Biochemist: The target is the bacterial pyrroloquinoline quinone biosynthesis protein PqqD: MEPTDLKDLTFSKKEDFVTREIAGETIIVPIRKQAGDLESIYTLNELGTTIWGMIDGKTKVSKIIEAIHENYNTSRENAARDVVEFLQSLEEARLIQSSK

The starting nanobody is: EVQLVESGGGLVQPGGSLRLSCAASGFTFSSYRMYWVRQAPGKGLEWVSEIRSSGSLMKYPQSVRGRFTISRDNAKNTLYLQMNSLRPEDTAVYYCAKGPRPYGGEVLDIELLVRGQGTLVTVSS

Predicted structure:
């Protein structure tokens, strides 16, 4: 599977961080080097929190994009761009990893 | 031409709060990661916060955890930093900075980012 064909991929959350959801937003604090940057904290807004909740190792990126397009007043193209950018950002931060 | 204009700095007592603003123009603001960086007297630039283009993911160093909140309004081309529980060590010139490319790019050297003129925050009793 090519890395650039993200719509068929699934992602799972890495371990070794703690999370807390407050008012539809999420705080993520890494506790080991394998997840995130130990010197940093991450927060997710409501959209990010919604996408985060769909990262379960079995929901394809294409389905996440569809859910965002259907539940937010945005074009499918905008939904795809925002979901892909967000997932790539989480992967860059080592908070998630791609699944087979 | 890219322009970033910071405002909202001032003199505040320890424990106080300030809200900084950055008006952006000359680029597609909604496509770029944005940053707050600061420079304390006699020190180098220090990263303070990062926000992704849609506002969905924010990142902070532990030193400001729970005290600072970055946000953006893409319709108004404006970046914000809410600073609460200010301490004397937060005294610095605060700069708004633009990421190097649309929709991505981890930044390895914050000194290379395009930034504004800065706004002075002084925390002193």
């Amino acid at each position: 599977m090519e890395p650039t064909d993200l719509k068929d991929l699934t992602f799972s959350k890495k371990e070794d961080f703690v999370t807390r959801e407050i008012a539809g937003e999420t705080i993520i604090v890494p506790i080991r080097k394998q997840a995130g940057d130990l010197e940093s904290i991450y927060t997710l807004n409501e959209l990010g929190t919604t996408i985060w909740g769909m990262i379960d190792g079995k929901t394809k990126v294409s389905k996440i994009i569809e859910a965002i397009h259907e539940n937010y007043n945005t074009s499918r193209e905008n939904a795809a761009r925002d979901v892909v950018e967000f997932l790539q950002s989480l992967e860059e931060a080592r908070l998630i990893q791609s699944s087979k | 031409e890219v322009q970033l204009v910071e405002s909202g700095g001032g003199l505040v007592q320890p424990g106080g709060s300030l809200r900084l603003s950055c008006a952006a123009s000359g680029f597609t603001f909604s496509s770029y990661r944005m940053y707050w960086v600061r420079q304390a007297p006699g020190k180098g630039l220090e990263w303070v916060s990062e926000i992704r283009s849609s506002g969905s993911l924010m990142k902070y160093p532990q030193s400001v955890r729970g005290r600072f909140t970055i946000s953006r309004d893409n319709a108004k081309n404006t970046l914000y930093l809410q600073m609460n529980s200010l301490r004397p060590e937060d005294t610095a010139v605060y700069y708004c900075a633009k990421g190097p490319r649309p929709y991505g790019g981890e930044v390895l050297d914050i000194e290379l980012l395009v930034r504004g003129q800065g706004t002075l925050v002084t925390v002193s009793s």

Structural biologist: The structures here are modeled, so every effect on binding is a prediction rather than a measurement.

Biochemist: Numbering sequentially along each chain, take L57G in the nanobody's CDR2. Does this variant retain, exceed or fall short of the starting design's binding?

Structural biologist: It is predicted to fall far short. L57 rests against the target's strand residues Y42 and L44 and helix residues F86, S89 and L90. With glycine, no reliable binding pose emerges, probably because this largely hydrophobic patch is left uncovered. The starting design remains the current lead.

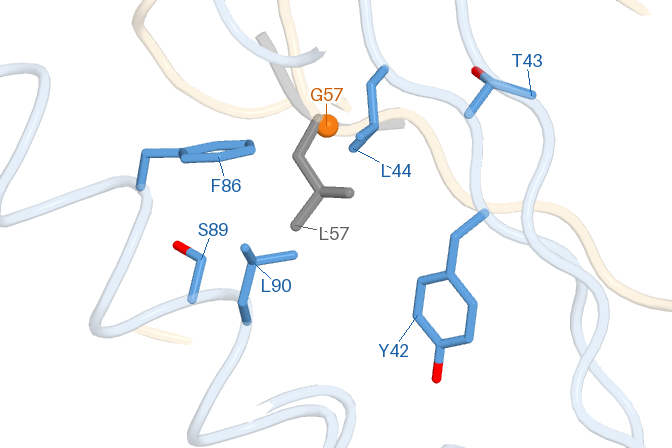
L57G is laid onto the earlier pose, with the old side chain gray, the new residue orange, and target residues including Y42, L44 and F86 blue. In every panel, a dashed line is a polar contact in that particular model; the text follows the consensus of the predictions, so the two can differ.

Biochemist: True or false: E106K, in CDR3, makes the nanobody a weaker binder.

Structural biologist: True, it is predicted to be much weaker. E106 makes a backbone hydrogen bond to the target's E92, although their negative charges sit close together. Lysine would remove that repulsion, yet the variant cannot be placed on the target with confidence. The contacts don't explain why, and E106 stays.

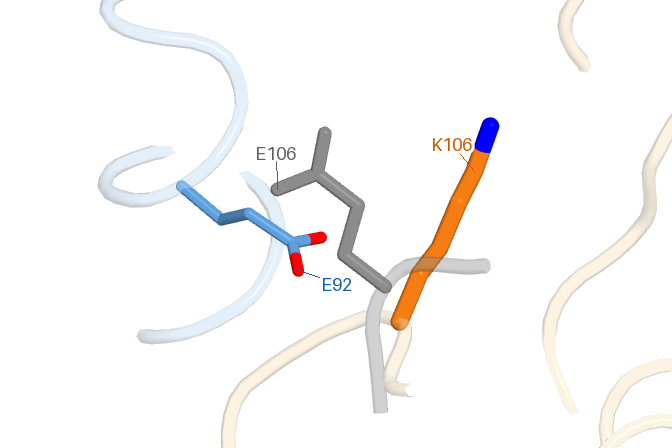
E106K is overlaid on the earlier pose beside target E92.

Biochemist: How should L57F rank against the current lead?

Structural biologist: Above it in predicted binding. Phenylalanine touches the same target residues as leucine, namely Y42, L44, F86, S89 and L90, and its larger aromatic ring plausibly fills the space between strand and helix better. The nanobody's Q62 also gains a hydrogen bond to the backbone of target L38. This variant becomes the current lead.

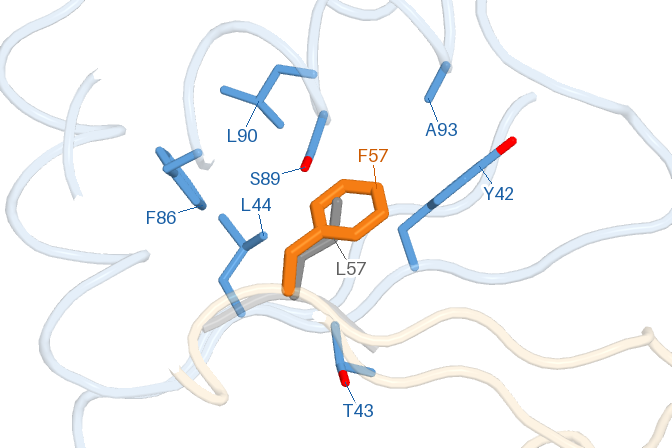
L57F is shown among target residues including Y42, L44, F86 and L90.

Biochemist: Describe the predicted binding consequence of E106P.

Structural biologist: Decline, and a large one. In the current lead, E106 has no consistent contact with the target, yet proline leaves the nanobody without a dependable pose. It may restrict the CDR3 backbone unfavorably in this sequence, but no lost contact at that position accounts for the result. The substitution is dropped.

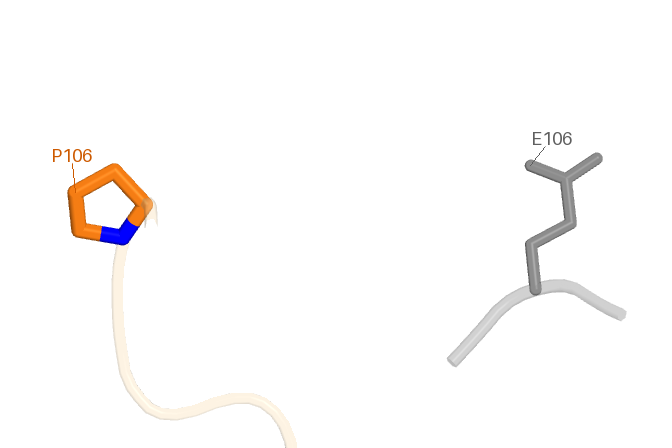
E106P is laid onto the earlier pose, with no target residue near enough to draw.

Biochemist: Does M58G, in CDR2, retain, exceed or fall short of the current lead's binding?

Structural biologist: It falls short in the prediction. M58 pairs backbone to backbone with target T43 and packs against T43 and L44. Glycine keeps the hydrogen bond but gives up the packing, which is the likely cost. Nanobody Y60 gains a hydrogen bond to T43, while Q62 loses its bond to target L38 and its packing on E39, and R65 comes away from target V29. Methionine stays.

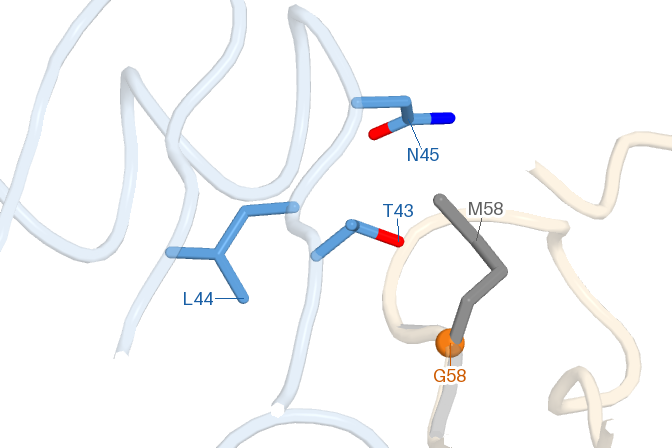
M58G is shown beside target T43, L44 and N45.

Biochemist: True or false: S54I, also in CDR2, weakens binding.

Structural biologist: True, as modeled. S54 only grazes the target's N45, D82 and E85. Isoleucine settles against D82, and nanobody S56 gains a hydrogen bond to N45, but a greasy branched group is probably a poor neighbor for this acidic stretch of helix. The current lead keeps serine.

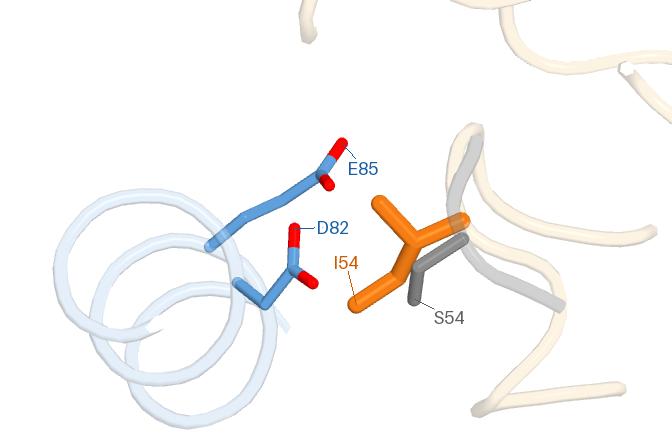
S54I is shown next to target D82 and E85.

Biochemist: Where does the neighboring substitution, G55N, rank?

Structural biologist: Below the current lead in expected binding, so it is set aside. Both residues make a backbone hydrogen bond to N45 in a target loop. Asparagine adds no new contact, and nanobody M58 loses its packing against target L44. Glycine may allow a backbone shape that asparagine adopts less comfortably here.

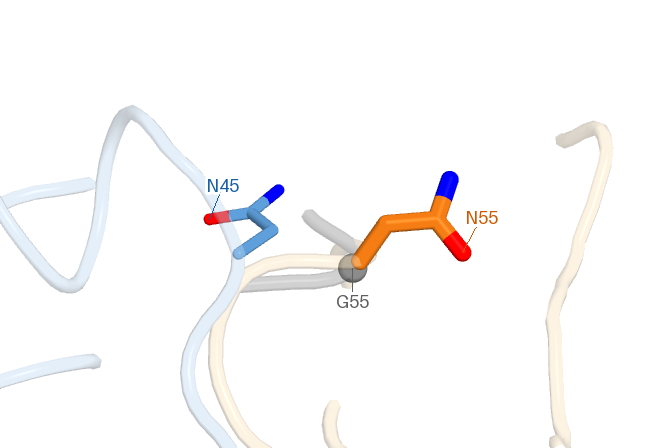
G55N is shown with target N45.

Biochemist: Give me a verdict on the predicted effect of I110P, in CDR3.

Structural biologist: Improvement. Neither isoleucine nor proline touches the target consistently, so any benefit is presumably indirect, perhaps through the shape or stiffness of the loop. Elsewhere, nanobody S54 now packs against target D82, while Q62 loses its hydrogen bonds to target L38 and E39. Those mixed changes don't settle the cause. The current lead now carries L57F and I110P.

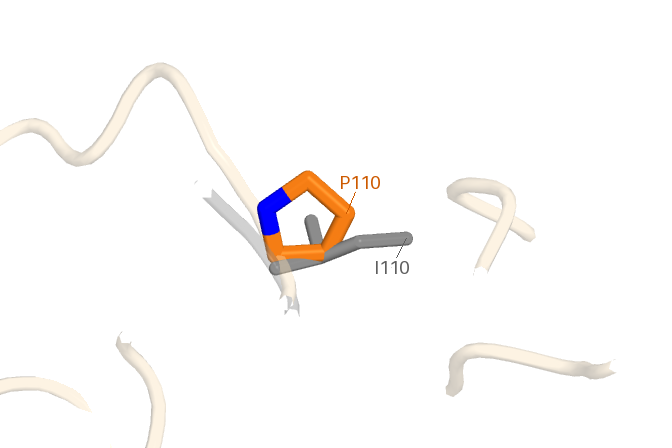
I110P is shown with no target residue close enough to draw.

Biochemist: With that proline in place, does going back to leucine, F57L, retain, exceed or fall short of the current lead's binding?

Structural biologist: It is computed to fall far short. Leucine still meets the target's Y42, L44, F86 and S89 but no longer reaches L90. Nanobody S53 also loses a backbone hydrogen bond to target E85, and a like-charge approach between nanobody E50 and target E92 disappears. The result again suggests that an aromatic ring fills this site better, and F57 stays.

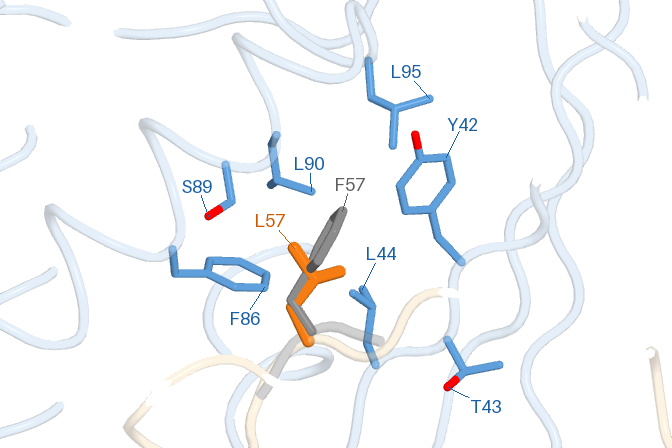
F57L is shown among target residues including Y42, L44, F86 and L90.

Biochemist: True or false: M58Y makes a weaker binder.

Structural biologist: True, and by a wide predicted margin. Methionine lies along target T43 and L44 with its backbone bonded to T43, whereas the tyrosine variant has no trustworthy pose. A rigid, bulky ring may not fit where a flexible chain does. Since glycine also fares poorly, the position seems to need some packing without too much bulk. M58 is kept.

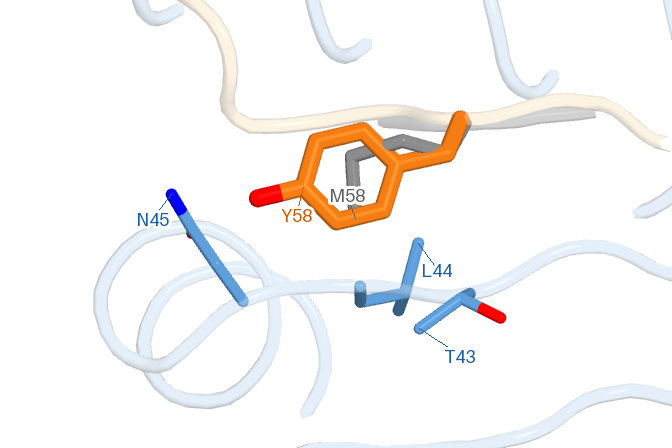
M58Y is shown alongside target T43, L44 and N45.

Biochemist: How should R52I, in CDR2, be ranked against the current lead?

Structural biologist: Above it, according to the prediction. R52 forms a salt bridge with target E92 and both touches and hydrogen-bonds to S89. Isoleucine trades these for packing against E85 and F86 on the same helix, while the nanobody's R33 takes up a hydrogen bond to S89. Nanobody E50 is no longer close to the like charge of E92, S56 gains contact with target L47, and M58 shifts its packing from target T43 to N45. A compact hydrophobic residue probably suits the spot beside F86, with R33 covering the polar role. R52I joins the current lead.

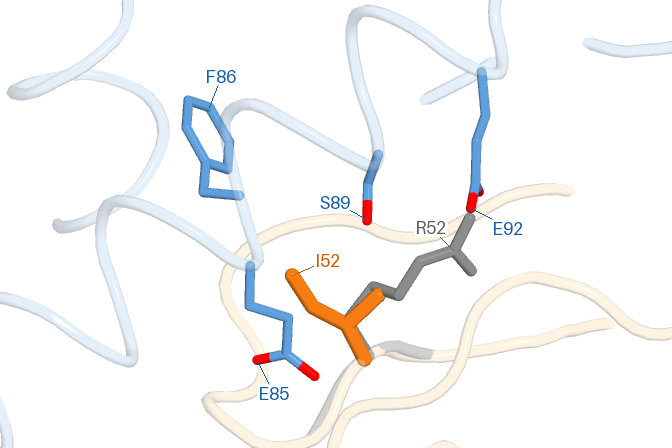
R52I is shown facing target E85, F86, S89 and E92.

Biochemist: What is the predicted binding consequence of E106P in this background?

Structural biologist: None, or close to it. Proline replaces the like-charge approach to target E92 with packing against that residue, for no clear gain, so E106 stays. The same substitution is very damaging before I110P and R52I are present. Its effect therefore seems to depend on the surrounding sequence, though neither change can be singled out.

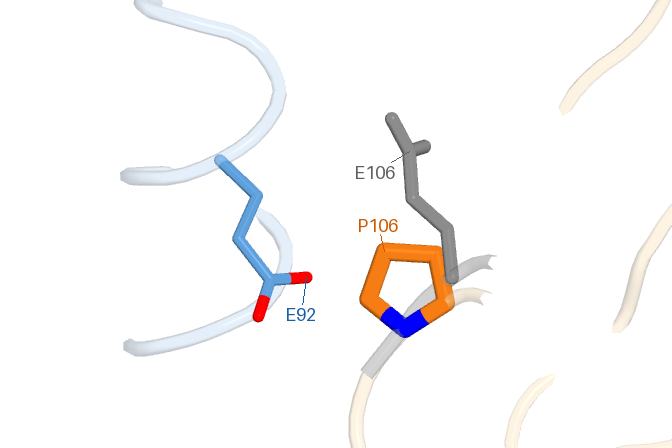
E106P is shown beside target E92.

Biochemist: Does S56L, in CDR2, retain, exceed or fall short of the current lead's binding?

Structural biologist: It is expected to retain it. Leucine preserves serine's backbone pairing with target N45 and its packing against L47 and F86, and also reaches G48 and D82. Nanobody F57 picks up target L95, and Q62 picks up L38. The added contact brings no clear advantage, perhaps because covering the charged D82 offsets it. Serine remains.

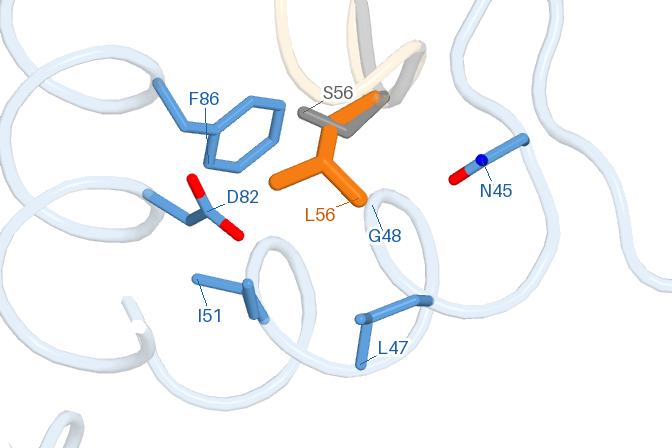
S56L is shown among target residues including N45, L47, G48, D82 and F86.

Biochemist: True or false: E106K weakens binding when made in the current lead.

Structural biologist: False; predicted binding barely shifts. Lysine removes the like-charge pairing with target E92 and makes a backbone hydrogen bond to it. The lack of benefit suggests that the repulsion costs little. As with proline, a substitution that does badly in an earlier background is tolerated here, but it is not carried forward.

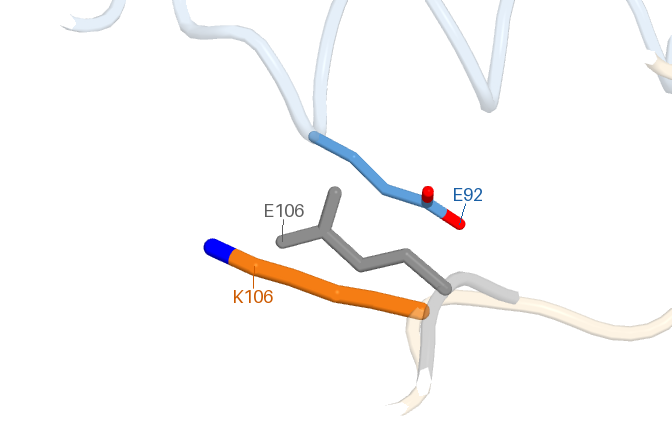
E106K is shown next to target E92.

Biochemist: Where does F57G rank?

Structural biologist: Far below the current lead in modeled binding. The ring's packing against target Y42, L44, F86, S89 and L90 gives way to glancing contact with T43, L44 and F86. The nanobody shifts on the target, and its R33 loses the hydrogen bond to S89. This side chain appears to anchor the pose, and phenylalanine stays.

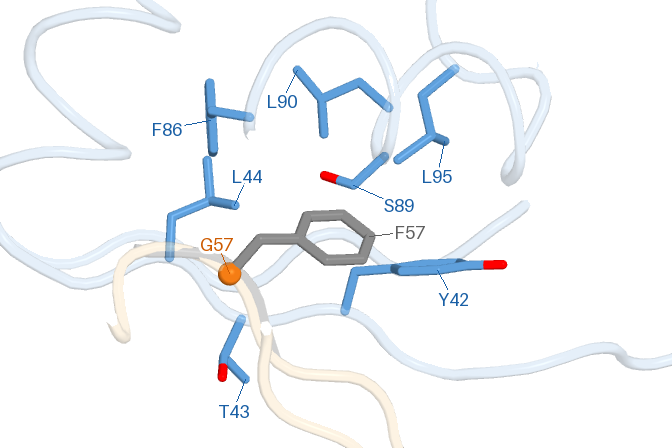
F57G is shown with target residues including Y42, L44, F86 and S89.

Biochemist: And a verdict on the predicted effect of F57W?

Structural biologist: Negligible. Tryptophan keeps the packing against target Y42, L44, F86 and S89, though not L90, and nanobody E50 again approaches target E92. Leucine also loses L90 in the F57L variant and fares much worse, so aromatic bulk probably matters more than that particular contact. The current lead is unchanged.

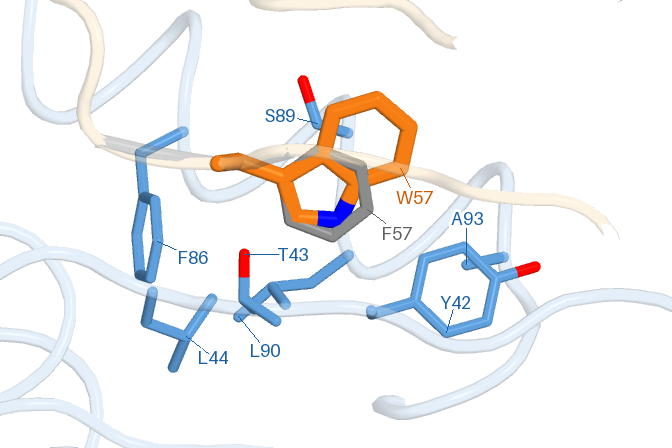
F57W is shown among target residues including Y42, L44, F86 and S89.

Biochemist: Which design comes out best overall?

Structural biologist: The variant carrying R52I, L57F and I110P. It is predicted to bind far better than the starting design, and its interface is modeled with confidence. Its sequence is: EVQLVESGGGLVQPGGSLRLSCAASGFTFSSYRMYWVRQAPGKGLEWVSEIISSGSFMKYPQSVRGRFTISRDNAKNTLYLQMNSLRPEDTAVYYCAKGPRPYGGEVLDPELLVRGQGTLVTVSS

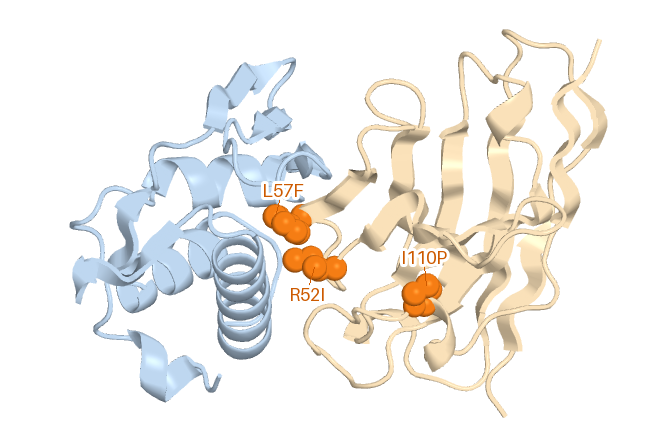
The whole final complex is shown with the target pale blue, the nanobody pale orange, and the side chains changed by R52I, L57F and I110P as orange spheres.

Biochemist: So what does this target want from a binder?

Structural biologist: The predictions favor an interface carried by CDR2. At its center is an aromatic residue at nanobody position 57, phenylalanine or tryptophan, between the target's Y42 and L44 strand and its F86 helix. Around it, the backbones of S56, M58 and Y60 pair with target N45, T43 and I41. Among the residues compared, the predictions prefer hydrophobic isoleucine at 52, small polar serine at 54, glycine at 55 and flexible methionine at 58. Nanobody S53 hydrogen-bonds to target E85, and R33 in CDR1 bonds to S89 and forms a salt bridge with E92. Proline at 110 is favored without steadily touching the target.

They argue against shrinking position 57, putting glycine or tyrosine at 58, or placing isoleucine at 54 or asparagine at 55. Leucine at 56 adds contact without a clear predicted gain, and lysine or proline at 106 is at best neutral and, in some backgrounds, very costly.